Redesigning an antibody Fv against a THUMP domain

The target is the THUMP domain of a probable tRNA sulfurtransferase from Halobacterium salinarum.

Target sequence: GRAADAAADTFGVVSASPAVSVAPDLDAISDALAAAARAHYDGGAFAVDARRAGTHDFDSHDVNRVGGDAVWAAVEDDFQPVVDLDDPDITFFVEVRDAEAFVFLTH

Starting Fv, numbered sequentially along each chain: VH: QVQLVQSGAEVKKPGASVKVSCKGSGYTFIGSGMHWVRQAPGQRLEWIGEINPLFGHKKYNQKFKGRVTLTVDISASTAYMELSSLRSEDTAVYYCARLLKDDRENIWGQGTLVTVSS VL: DVVMTQSPLSLPVTPGEPASISCRSSQSLPDERGKNLLNWYLQKPGQSPQLLIYGLSNRASGVPDRFSGSGSGTDFTLKISRVEAEDVGVYYCMQFFGGTYTFGQGTKVEIK

Predicted starting complex, target first:
């Protein structure tokens, strides 16, 4: 769909999960990341990879930090999560635009 | 070689606080949670809590919630455990550890003896 | 919380003899995605604990094949086929179901 097409264009990924569109703010993005983690995380190392276009009161580093905490918190009761920023088993992508943000993942 | 090196033994009075440090080397410090475990004389190992070094996310054994604070200094690759309102029952060896569920460098520090006596 | 109960608590052995240590959980330890959430540790005299067995039955790097772990549900066993003098120390099982970490009381293995 539109969100999946946008994700492929922005990050250059060949195969991605269906993307979720949310409000472009940290709370909405964190909730979407937590939901994606609960649905799709299966153990292993993860990373959050955010890119931002437009004007916001936060940057991509804020998204990575806050989003990563949301993923970790969502899965820590059922897994022993590990972070690997260089060679993750699963990446949670966030594309932040003016009017919306997209959350998706790849394995 | 993966190592966790802890600060030295402490003697404290009841009511005081203690802060134990744990420096990690030989692995990616931010990649896994740091756990704290204690062992009172003649007693079983007791899990205190975990901190994620990158995000700062913390999880505590309910028994210690309110008295224990876990922190990290990423630039020094060092985790800290602070236990407040010490009682004689807190006399124990305190360990930091990586408690991974598989064989990915499951390593313990050398332990820090904390003695609480009046 | 899951309570872990070990037996025996003290196990005097003669080198060359087998040893068996039991660990029982107060509730079944579910195996999410084919893995059990139980490890075994050895704390040798004067040392910090070290991993022996992870995921119920997998030996950690450098652990001799005389050590083996098994079990399911609420019943778990660590076996040493032929005890050596270097095996003395306290053995602990640990579970981590639900993100909480609980150890057994420990089993002290010593030369008699």
């Amino acid at each position: 769909g539109r969100a999946a097409d946008a994700a492929a264009d922005t990050f250059g990924v060949v195969s991605a999960s269906p993307a979720v569109s949310v409000a472009p703010d940290l709370d909405a993005i964190s909730d979407a990341l937590a939901a994606a983690a609960r649905a799709h995380y299966d153990g292993g190392a993860f990373a959050v990879d955010a890119r931002r276009a437009g004007t916001h009161d936060f940057d991509s580093h804020d998204v990575n930090r806050v989003g990563g905490d949301a993923v970790w918190a969502a899965v820590e009761d059922d897994f022993q999560p590990v972070v690997d920023l260089d060679d993750p088993d699963i990446t949670f992508f966030v594309e932040v635009r003016d009017a919306e943000a997209f959350v998706f993942l790849t394995h | 070689q993966v190592q966790l090196v802890q600060s030295g033994a402490e003697v404290k009075k009841p009511g005081a606080s203690v802060k134990v440090s744990c420096k990690g080397s030989g692995y990616t410090f931010i990649g896994s949670g740091m756990h704290w475990v204690r062992q009172a004389p003649g007693q079983r190992l007791e899990w205190i809590g975990e901190i994620n070094p990158l995000f700062g996310h913390k999880k505590y054994n309910q028994k210690f919630k309110g008295r224990v604070t876990l922190t990290v200094d990423i630039s020094a690759s060092t985790a800290y455990m602070e236990l407040s309102s010490l009682r004689s029952e807190d006399t124990a060896v305190y360990y930091c550890a990586r408690l991974l569920k598989d064989d990915r460098e499951n390593i313990w520090g050398q332990g820090t003896l904390v003695t609480v006596s009046s | 919380d899951v309570v872990m109960t070990q037996s025996p608590l003290s196990l005097p052995v003669t080198p060359g003899e087998p040893a068996s240590i039991s660990c029982r959980s107060s509730q079944s330890l579910p195996d999410e995605r084919g893995k059990n959430l139980l490890n075994w540790y050895l704390q040798k005299p004067g040392q910090s604990p070290q991993l022996l067995i992870y995921g119920l039955s997998n030996r950690a790097s450098g652990v001799p094949d005389r050590f083996s772990g098994s079990g399911s549900g609420t019943d778990f066993t660590l076996k040493i086929s032929r005890v050596e003098a270097e095996d003395v120390g306290v053995y602990y099982c640990m579970q981590f179901f639900g993100g909480t970490y609980t150890f057994g009381q420990g089993t002290k293995v010593e030369i008699k």

All structures and changes in binding described here are predictions, not measurements.

The first mutant combines VH H57R with VL R33K. The histidine hydrogen bonds to target D69 and E76 and touches W72 and A73, while the old arginine reaches target Y41 and F79. If tested, this pair should come out about level with the starting design, which stays the current lead. VH R57 forms a salt bridge with target D69, but VL K33 has no steady contact, so gain and loss may cancel.

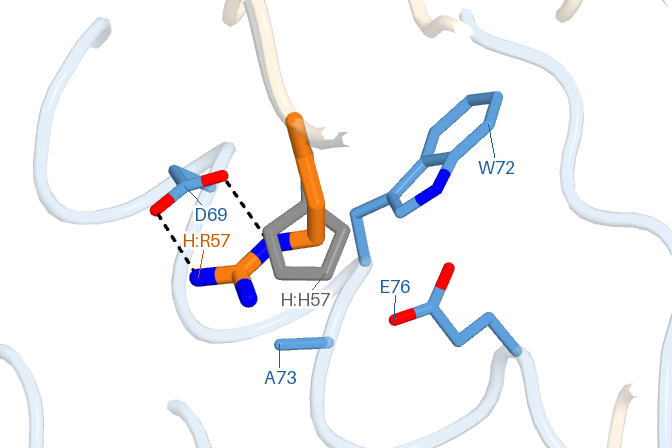
VH H57R beside target D69, W72, A73 and E76, with the old side chain gray, the new one orange and target residues blue. The close-ups each come from a single predicted structure, whose polar contacts are dashed; some don't hold up in repeat predictions, and the text doesn't count them.

VH K101T with VL G99N replaces residues whose backbones hydrogen bond to target Q80 and D77, respectively. This yields a binder predicted to grip less firmly than the current lead. The asparagine still bonds to target D77, but VH positions 99 and 101 both lose their backbone bonds to target Q80, a plausible cost.

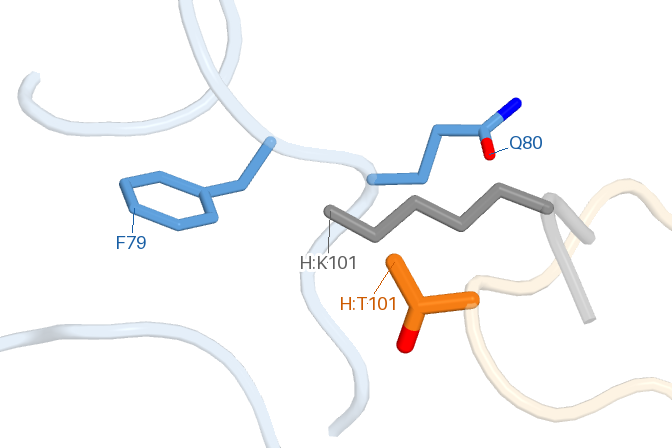
VH K101T beside target F79 and Q80.

VH N52A/H57R/E105H changes an asparagine resting on target W72, the histidine beside it and a glutamate without steady contacts. Adding these substitutions should make binding far weaker. No reliable pose emerges to explain why.

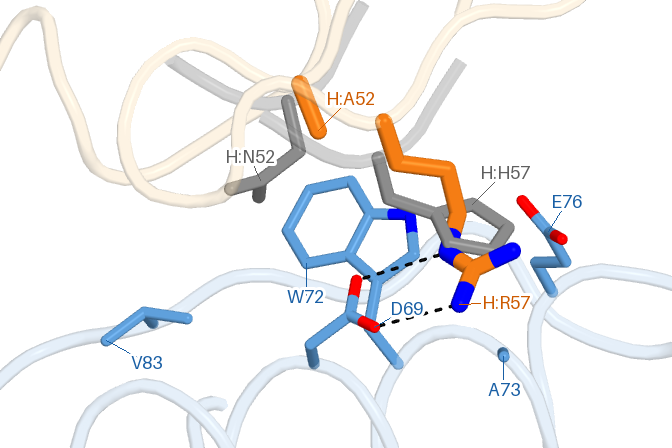
VH N52A/H57R near target D69, W72, A73, E76 and V83.

VH F55Y/H57Q alters that histidine and a phenylalanine nestled among target F46, R65, G68, D69, W72 and V83. With both in place, predicted binding is far weaker. The pose is uncertain, though a hydroxyl may be awkward in such close packing.

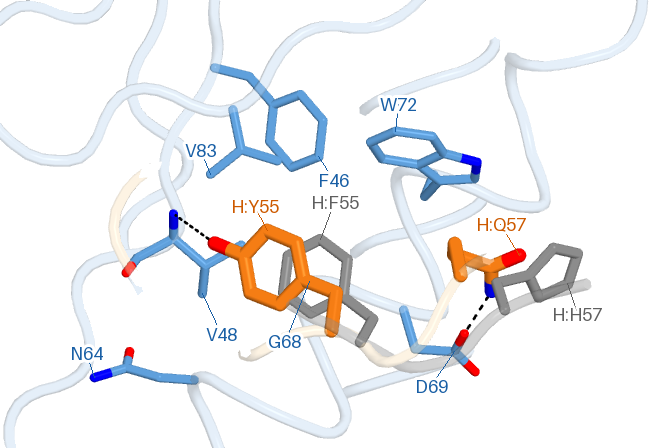
VH F55Y/H57Q near target F46, G68, D69, W72 and V83.

VH N52E/H57R again replaces two residues touching target W72. In a test, it should fall far behind the current lead. The Fv cannot be placed confidently, but an added negative charge could be unwelcome near this acidic surface.

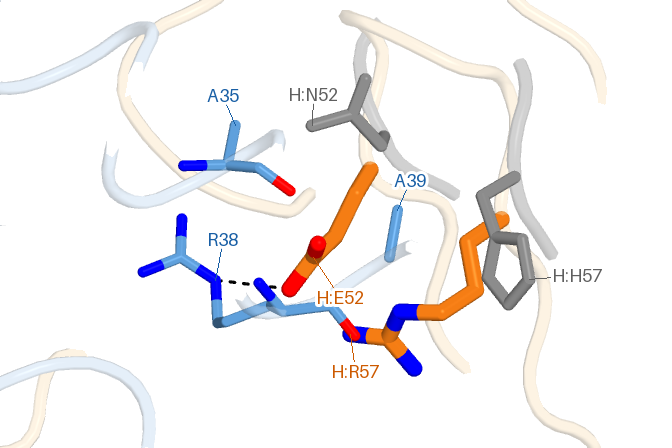
VH N52E/H57R near target A35, R38 and A39, with the old binder overlaid on the new pose.

VH N52M with VL R33K exchanges the asparagine on target W72 and the arginine on target Y41 and F79. The resulting binder is predicted to grip more firmly and becomes the current lead. Methionine keeps the packing, while the new lysine has no steady partner. VH L54 gains contacts with target R65 and V83, and VL K35 with target F79. A flexible, nonpolar side chain may suit the tryptophan ring, though neither substitution is tested alone.

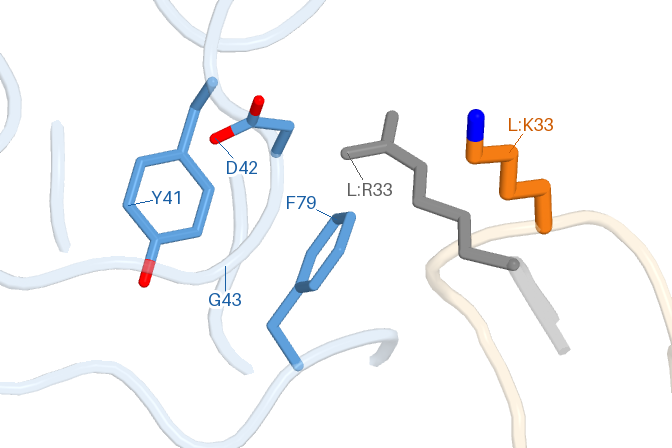
VL R33K beside target Y41, D42, G43 and F79.

Next, VH H57Y joins VL F96N/G99Y. The histidine contacts target D69 and W72, the phenylalanine lies on target Q80, and the glycine grazes target D77. These changes should weaken binding greatly. Without a dependable pose, the cause stays open.

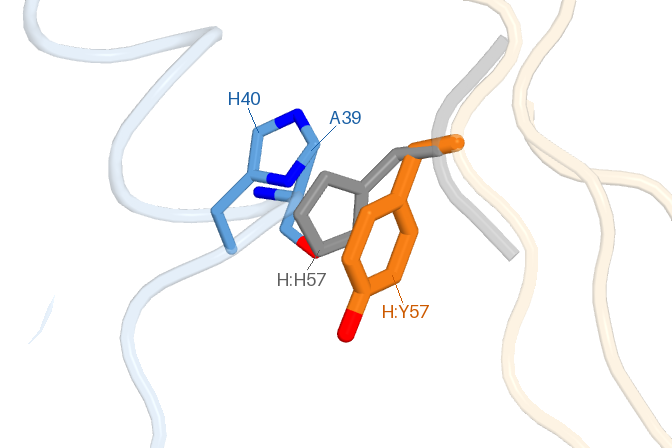
VH H57Y near target A39 and H40, with the old binder overlaid on the new pose.

VH F55Y with VL F96N changes two rings, the first against target G68, D69, W72 and V83, the second against target Q80. With this pair, computed binding is much weaker. Tyrosine still packs, but VH L54 loses its hold on target R65 and V83, and the asparagine only brushes target D77 and Q80. Extra polarity at either site may be responsible.

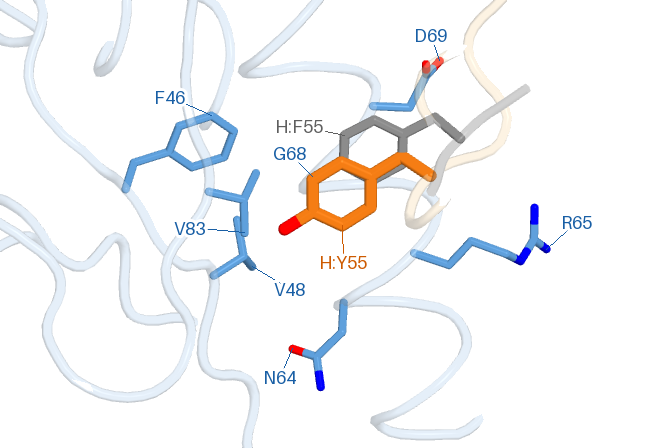
VH F55Y among target F46, R65, G68, D69 and V83.

VH L99T comes with VL G34I/F96L. The old leucine and phenylalanine contact target Q80, and the glycine skims target D78 and F79. If tested, the mutant should trail the current lead. Both Q80 partners stay in contact, but the pose shifts and VH G31 loses its backbone bond to target V83, which may explain the drop.

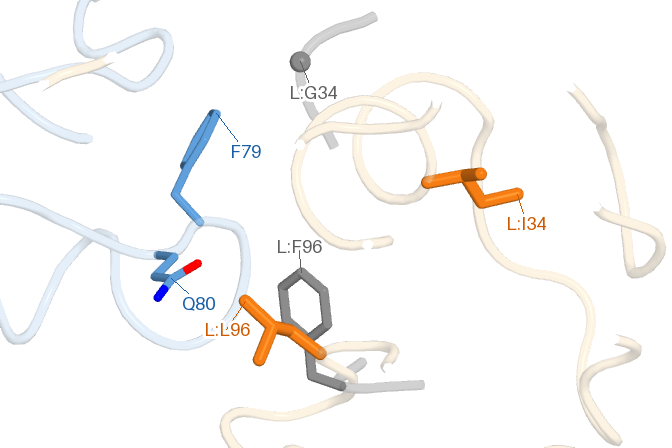
VL G34I/F96L beside target F79 and Q80.

VH S32Y/H57R/K101A replaces a serine grazing target W72 and V82, the histidine bonded to target D69 and the lysine on target Q80. It yields a binder predicted to grip far more firmly, and all three substitutions carry forward. Tyrosine packs against target V82, arginine forms a salt bridge with target D69, and alanine keeps the backbone bond to target Q80. Charge pairing and added packing may both help, but their shares cannot be separated.

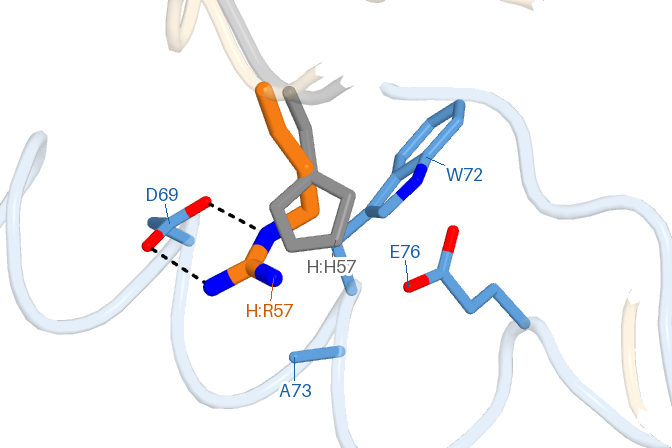
VH H57R beside target D69, W72, A73 and E76.

VH D102V accompanies VL F97L/Y101I. The aspartate has no steady contact, the phenylalanine brushes target D77 and D78, and the tyrosine hydrogen bonds to target Q80. Adding the three should loosen binding sharply. Valine meets target G44 in a shifted pose that breaks the VH G31 bond to target V83. Isoleucine cannot supply tyrosine's hydrogen bond, which probably contributes.

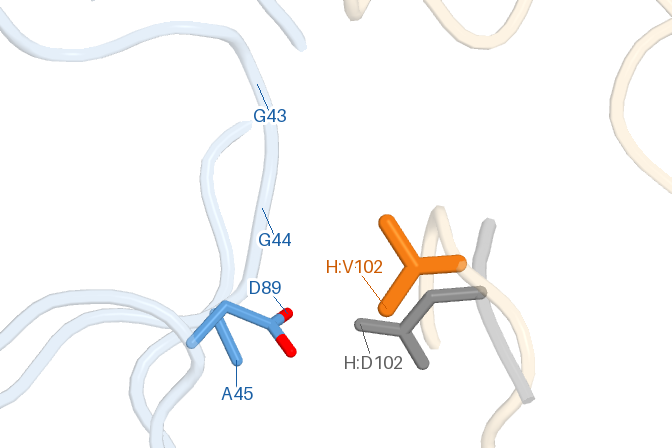
VH D102V near target G43, G44, A45 and D89, with the old binder overlaid on the new pose.

VH L54Y/R57D/L99T changes a leucine contacting target R65 and V83, the arginine paired with target D69 and a leucine bonded through its backbone to target Q80. With these in place, modelled binding is far weaker. The Fv docks differently, with the tyrosine near target A4 and A19 and the aspartate paired with target R97. Repulsion between VH D57 and target D69 could disfavor the original site.

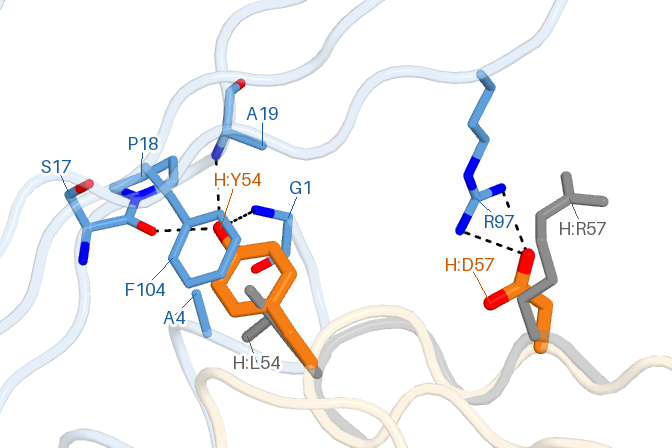
VH L54Y/R57D near target A4, A19, R97 and F104, with the old binder overlaid on the new pose.

VL D31N/L37Y replaces an aspartate with no steady partner and a leucine against target D78. Tested, it should finish about even with the current lead, which is retained. Tyrosine bonds to the backbone of target D78, but VL K35 loses its salt bridge to that residue, perhaps an even trade.

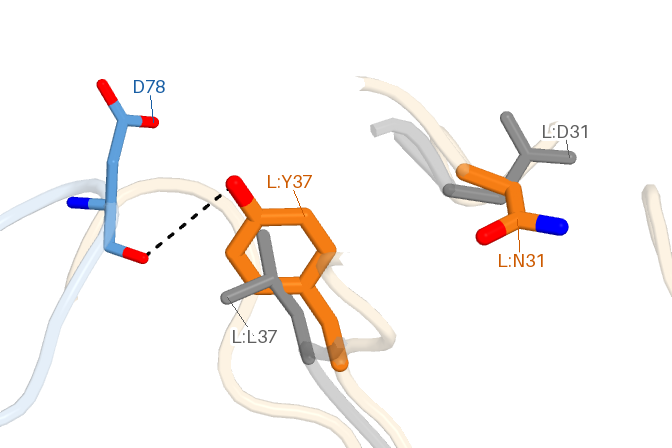
VL D31N/L37Y beside target D78.

VL K35L/F97H/G98R changes the lysine on target D78 and F79, a phenylalanine grazing target D77 and D78, and a glycine whose backbone bonds to target D77. This gives a binder expected to hold more firmly, and it becomes the current lead. Leucine keeps the packing on target F79, while histidine and arginine make little contact. The gain may be indirect, since VH K59 now bonds to the backbone of target E76 and VL F96 reaches target D77.

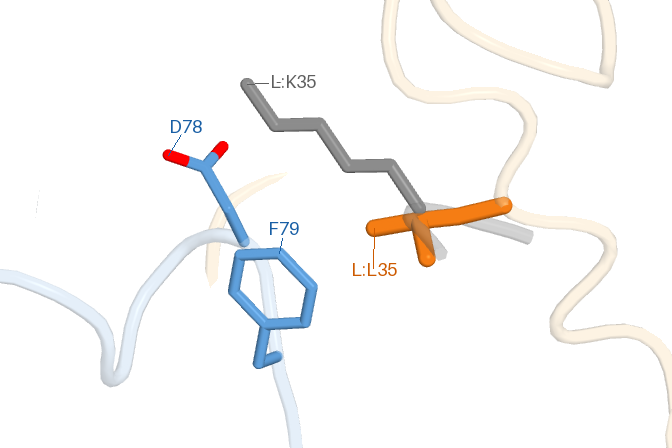
VL K35L beside target D78 and F79.

VH G33A with VL L35K/R98G alters a glycine skimming target W72, the leucine on target F79 and the arginine near target D77. Adding these should weaken binding. Alanine packs against target W72 and VL G98 regains its backbone bond. However, the contacts just gained by VH K59 and VL F96 disappear, which may matter more.

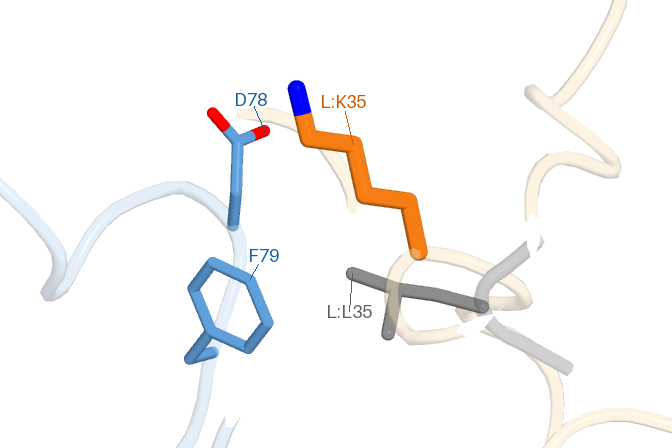
VL L35K beside target D78 and F79.

VH K59R/A101Y enlarges the lysine paired with target E76 and D77 and the alanine bonded to target Q80. With both present, predicted binding is weaker than for the current lead. Those interactions survive and tyrosine adds a bond to the backbone of target D78, so the contacts do not explain the loss.

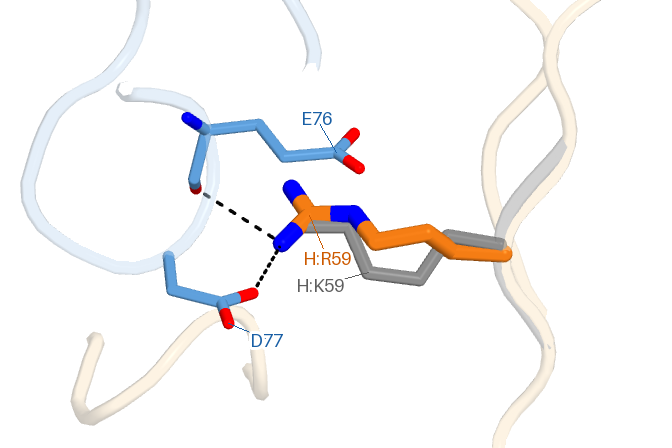
VH K59R beside target E76 and D77.

VL E32S/L35K replaces a glutamate lacking steady contacts and the leucine on target F79. If tested, it should roughly match the current lead, which stays. The new residues only graze the target, but a salt bridge from VH R104 to target D89 may offset the lost packing.

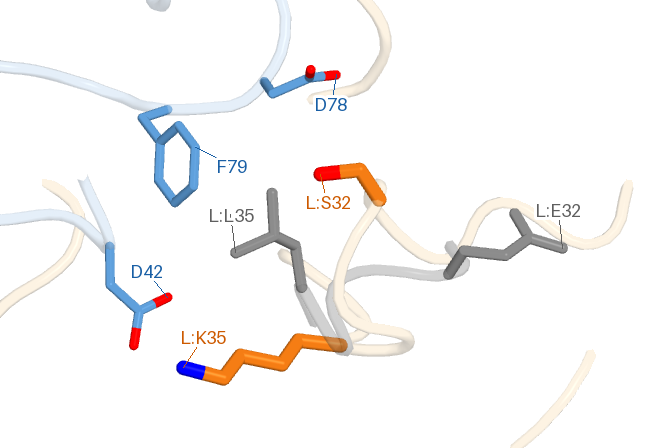
VL E32S/L35K near target D42, D78 and F79.

VH R57H/A101F changes the arginine paired with target D69 and the alanine bonded to target Q80. It yields a binder predicted to hold less firmly. Histidine offers hydrogen bonds in place of the salt bridge, and although phenylalanine touches target Q80, both it and VL Y101 lack the earlier bonds to that residue. Either loss could be the cause.

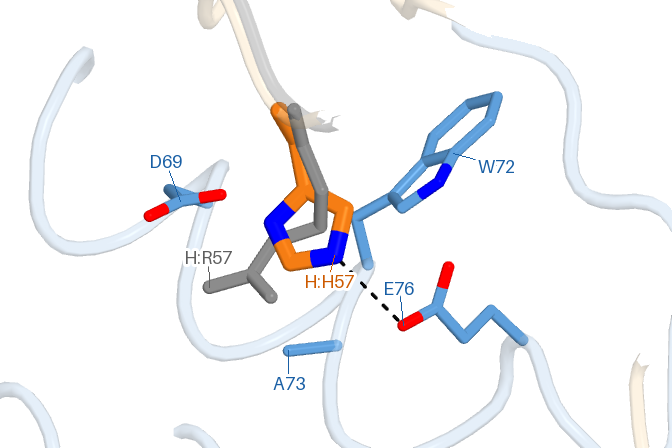
VH R57H beside target D69, W72, A73 and E76.

VH Y32S with VL L37Y/R98G replaces the tyrosine on target V82 and two residues lightly touching the target loop from D77 to Q80. Adding them should make little difference to binding, and they are not kept. VL Y37 packs against target F79 and Q80, possibly making up for the lost VH tyrosine contact and VH A101 backbone bond.

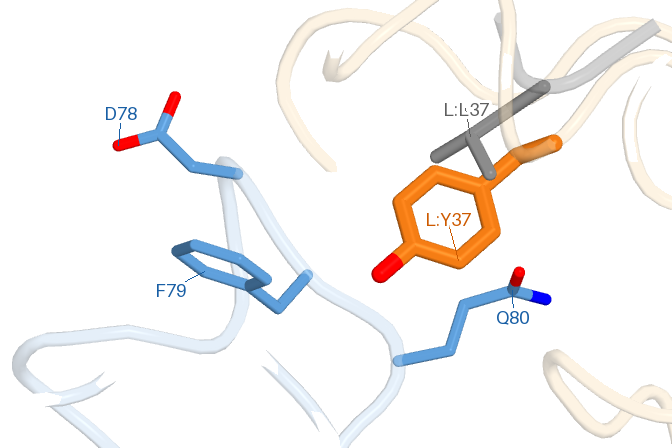
VL L37Y beside target D78, F79 and Q80.

The best design overall carries VH S32Y/N52M/H57R/K101A and VL R33K/K35L/F97H/G98R. Its interface is modelled confidently, and it is predicted to bind far better than the starting Fv.

Final Fv: VH: QVQLVQSGAEVKKPGASVKVSCKGSGYTFIGYGMHWVRQAPGQRLEWIGEIMPLFGRKKYNQKFKGRVTLTVDISASTAYMELSSLRSEDTAVYYCARLLADDRENIWGQGTLVTVSS VL: DVVMTQSPLSLPVTPGEPASISCRSSQSLPDEKGLNLLNWYLQKPGQSPQLLIYGLSNRASGVPDRFSGSGSGTDFTLKISRVEAEDVGVYYCMQFHRGTYTFGQGTKVEIK

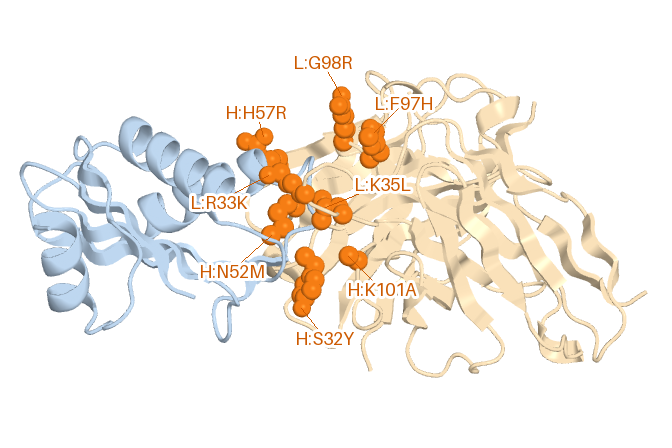
The final complex, with the target pale blue, the binder pale orange and side chains that differ from the start as orange spheres.

The predictions favor nonpolar packing around target W72 and V83, supplied by VH M52, L54 and F55, with VH Y32 on neighboring target V82. They also favor positive charges facing the target's acids: VH R57 at target D69, and VH K59 at target E76 and D77. Along the target loop from D77 to Q80, VL F96 provides a ring for packing and VL Y101 a hydrogen bond, while VL position 35 appears more tolerant. Backbone bonds from VH G31 to target V83, and from VH L99 and A101 to target Q80, help align the loops, and a small side chain suffices at VH 101.

The predictions disfavor mutants with acids at VH 52 or 57, tyrosine at VH 55, bulky rings at VH 101, or no aromatic ring at VL 96 or 101. Each of these came with other substitutions, so its individual cost remains an inference.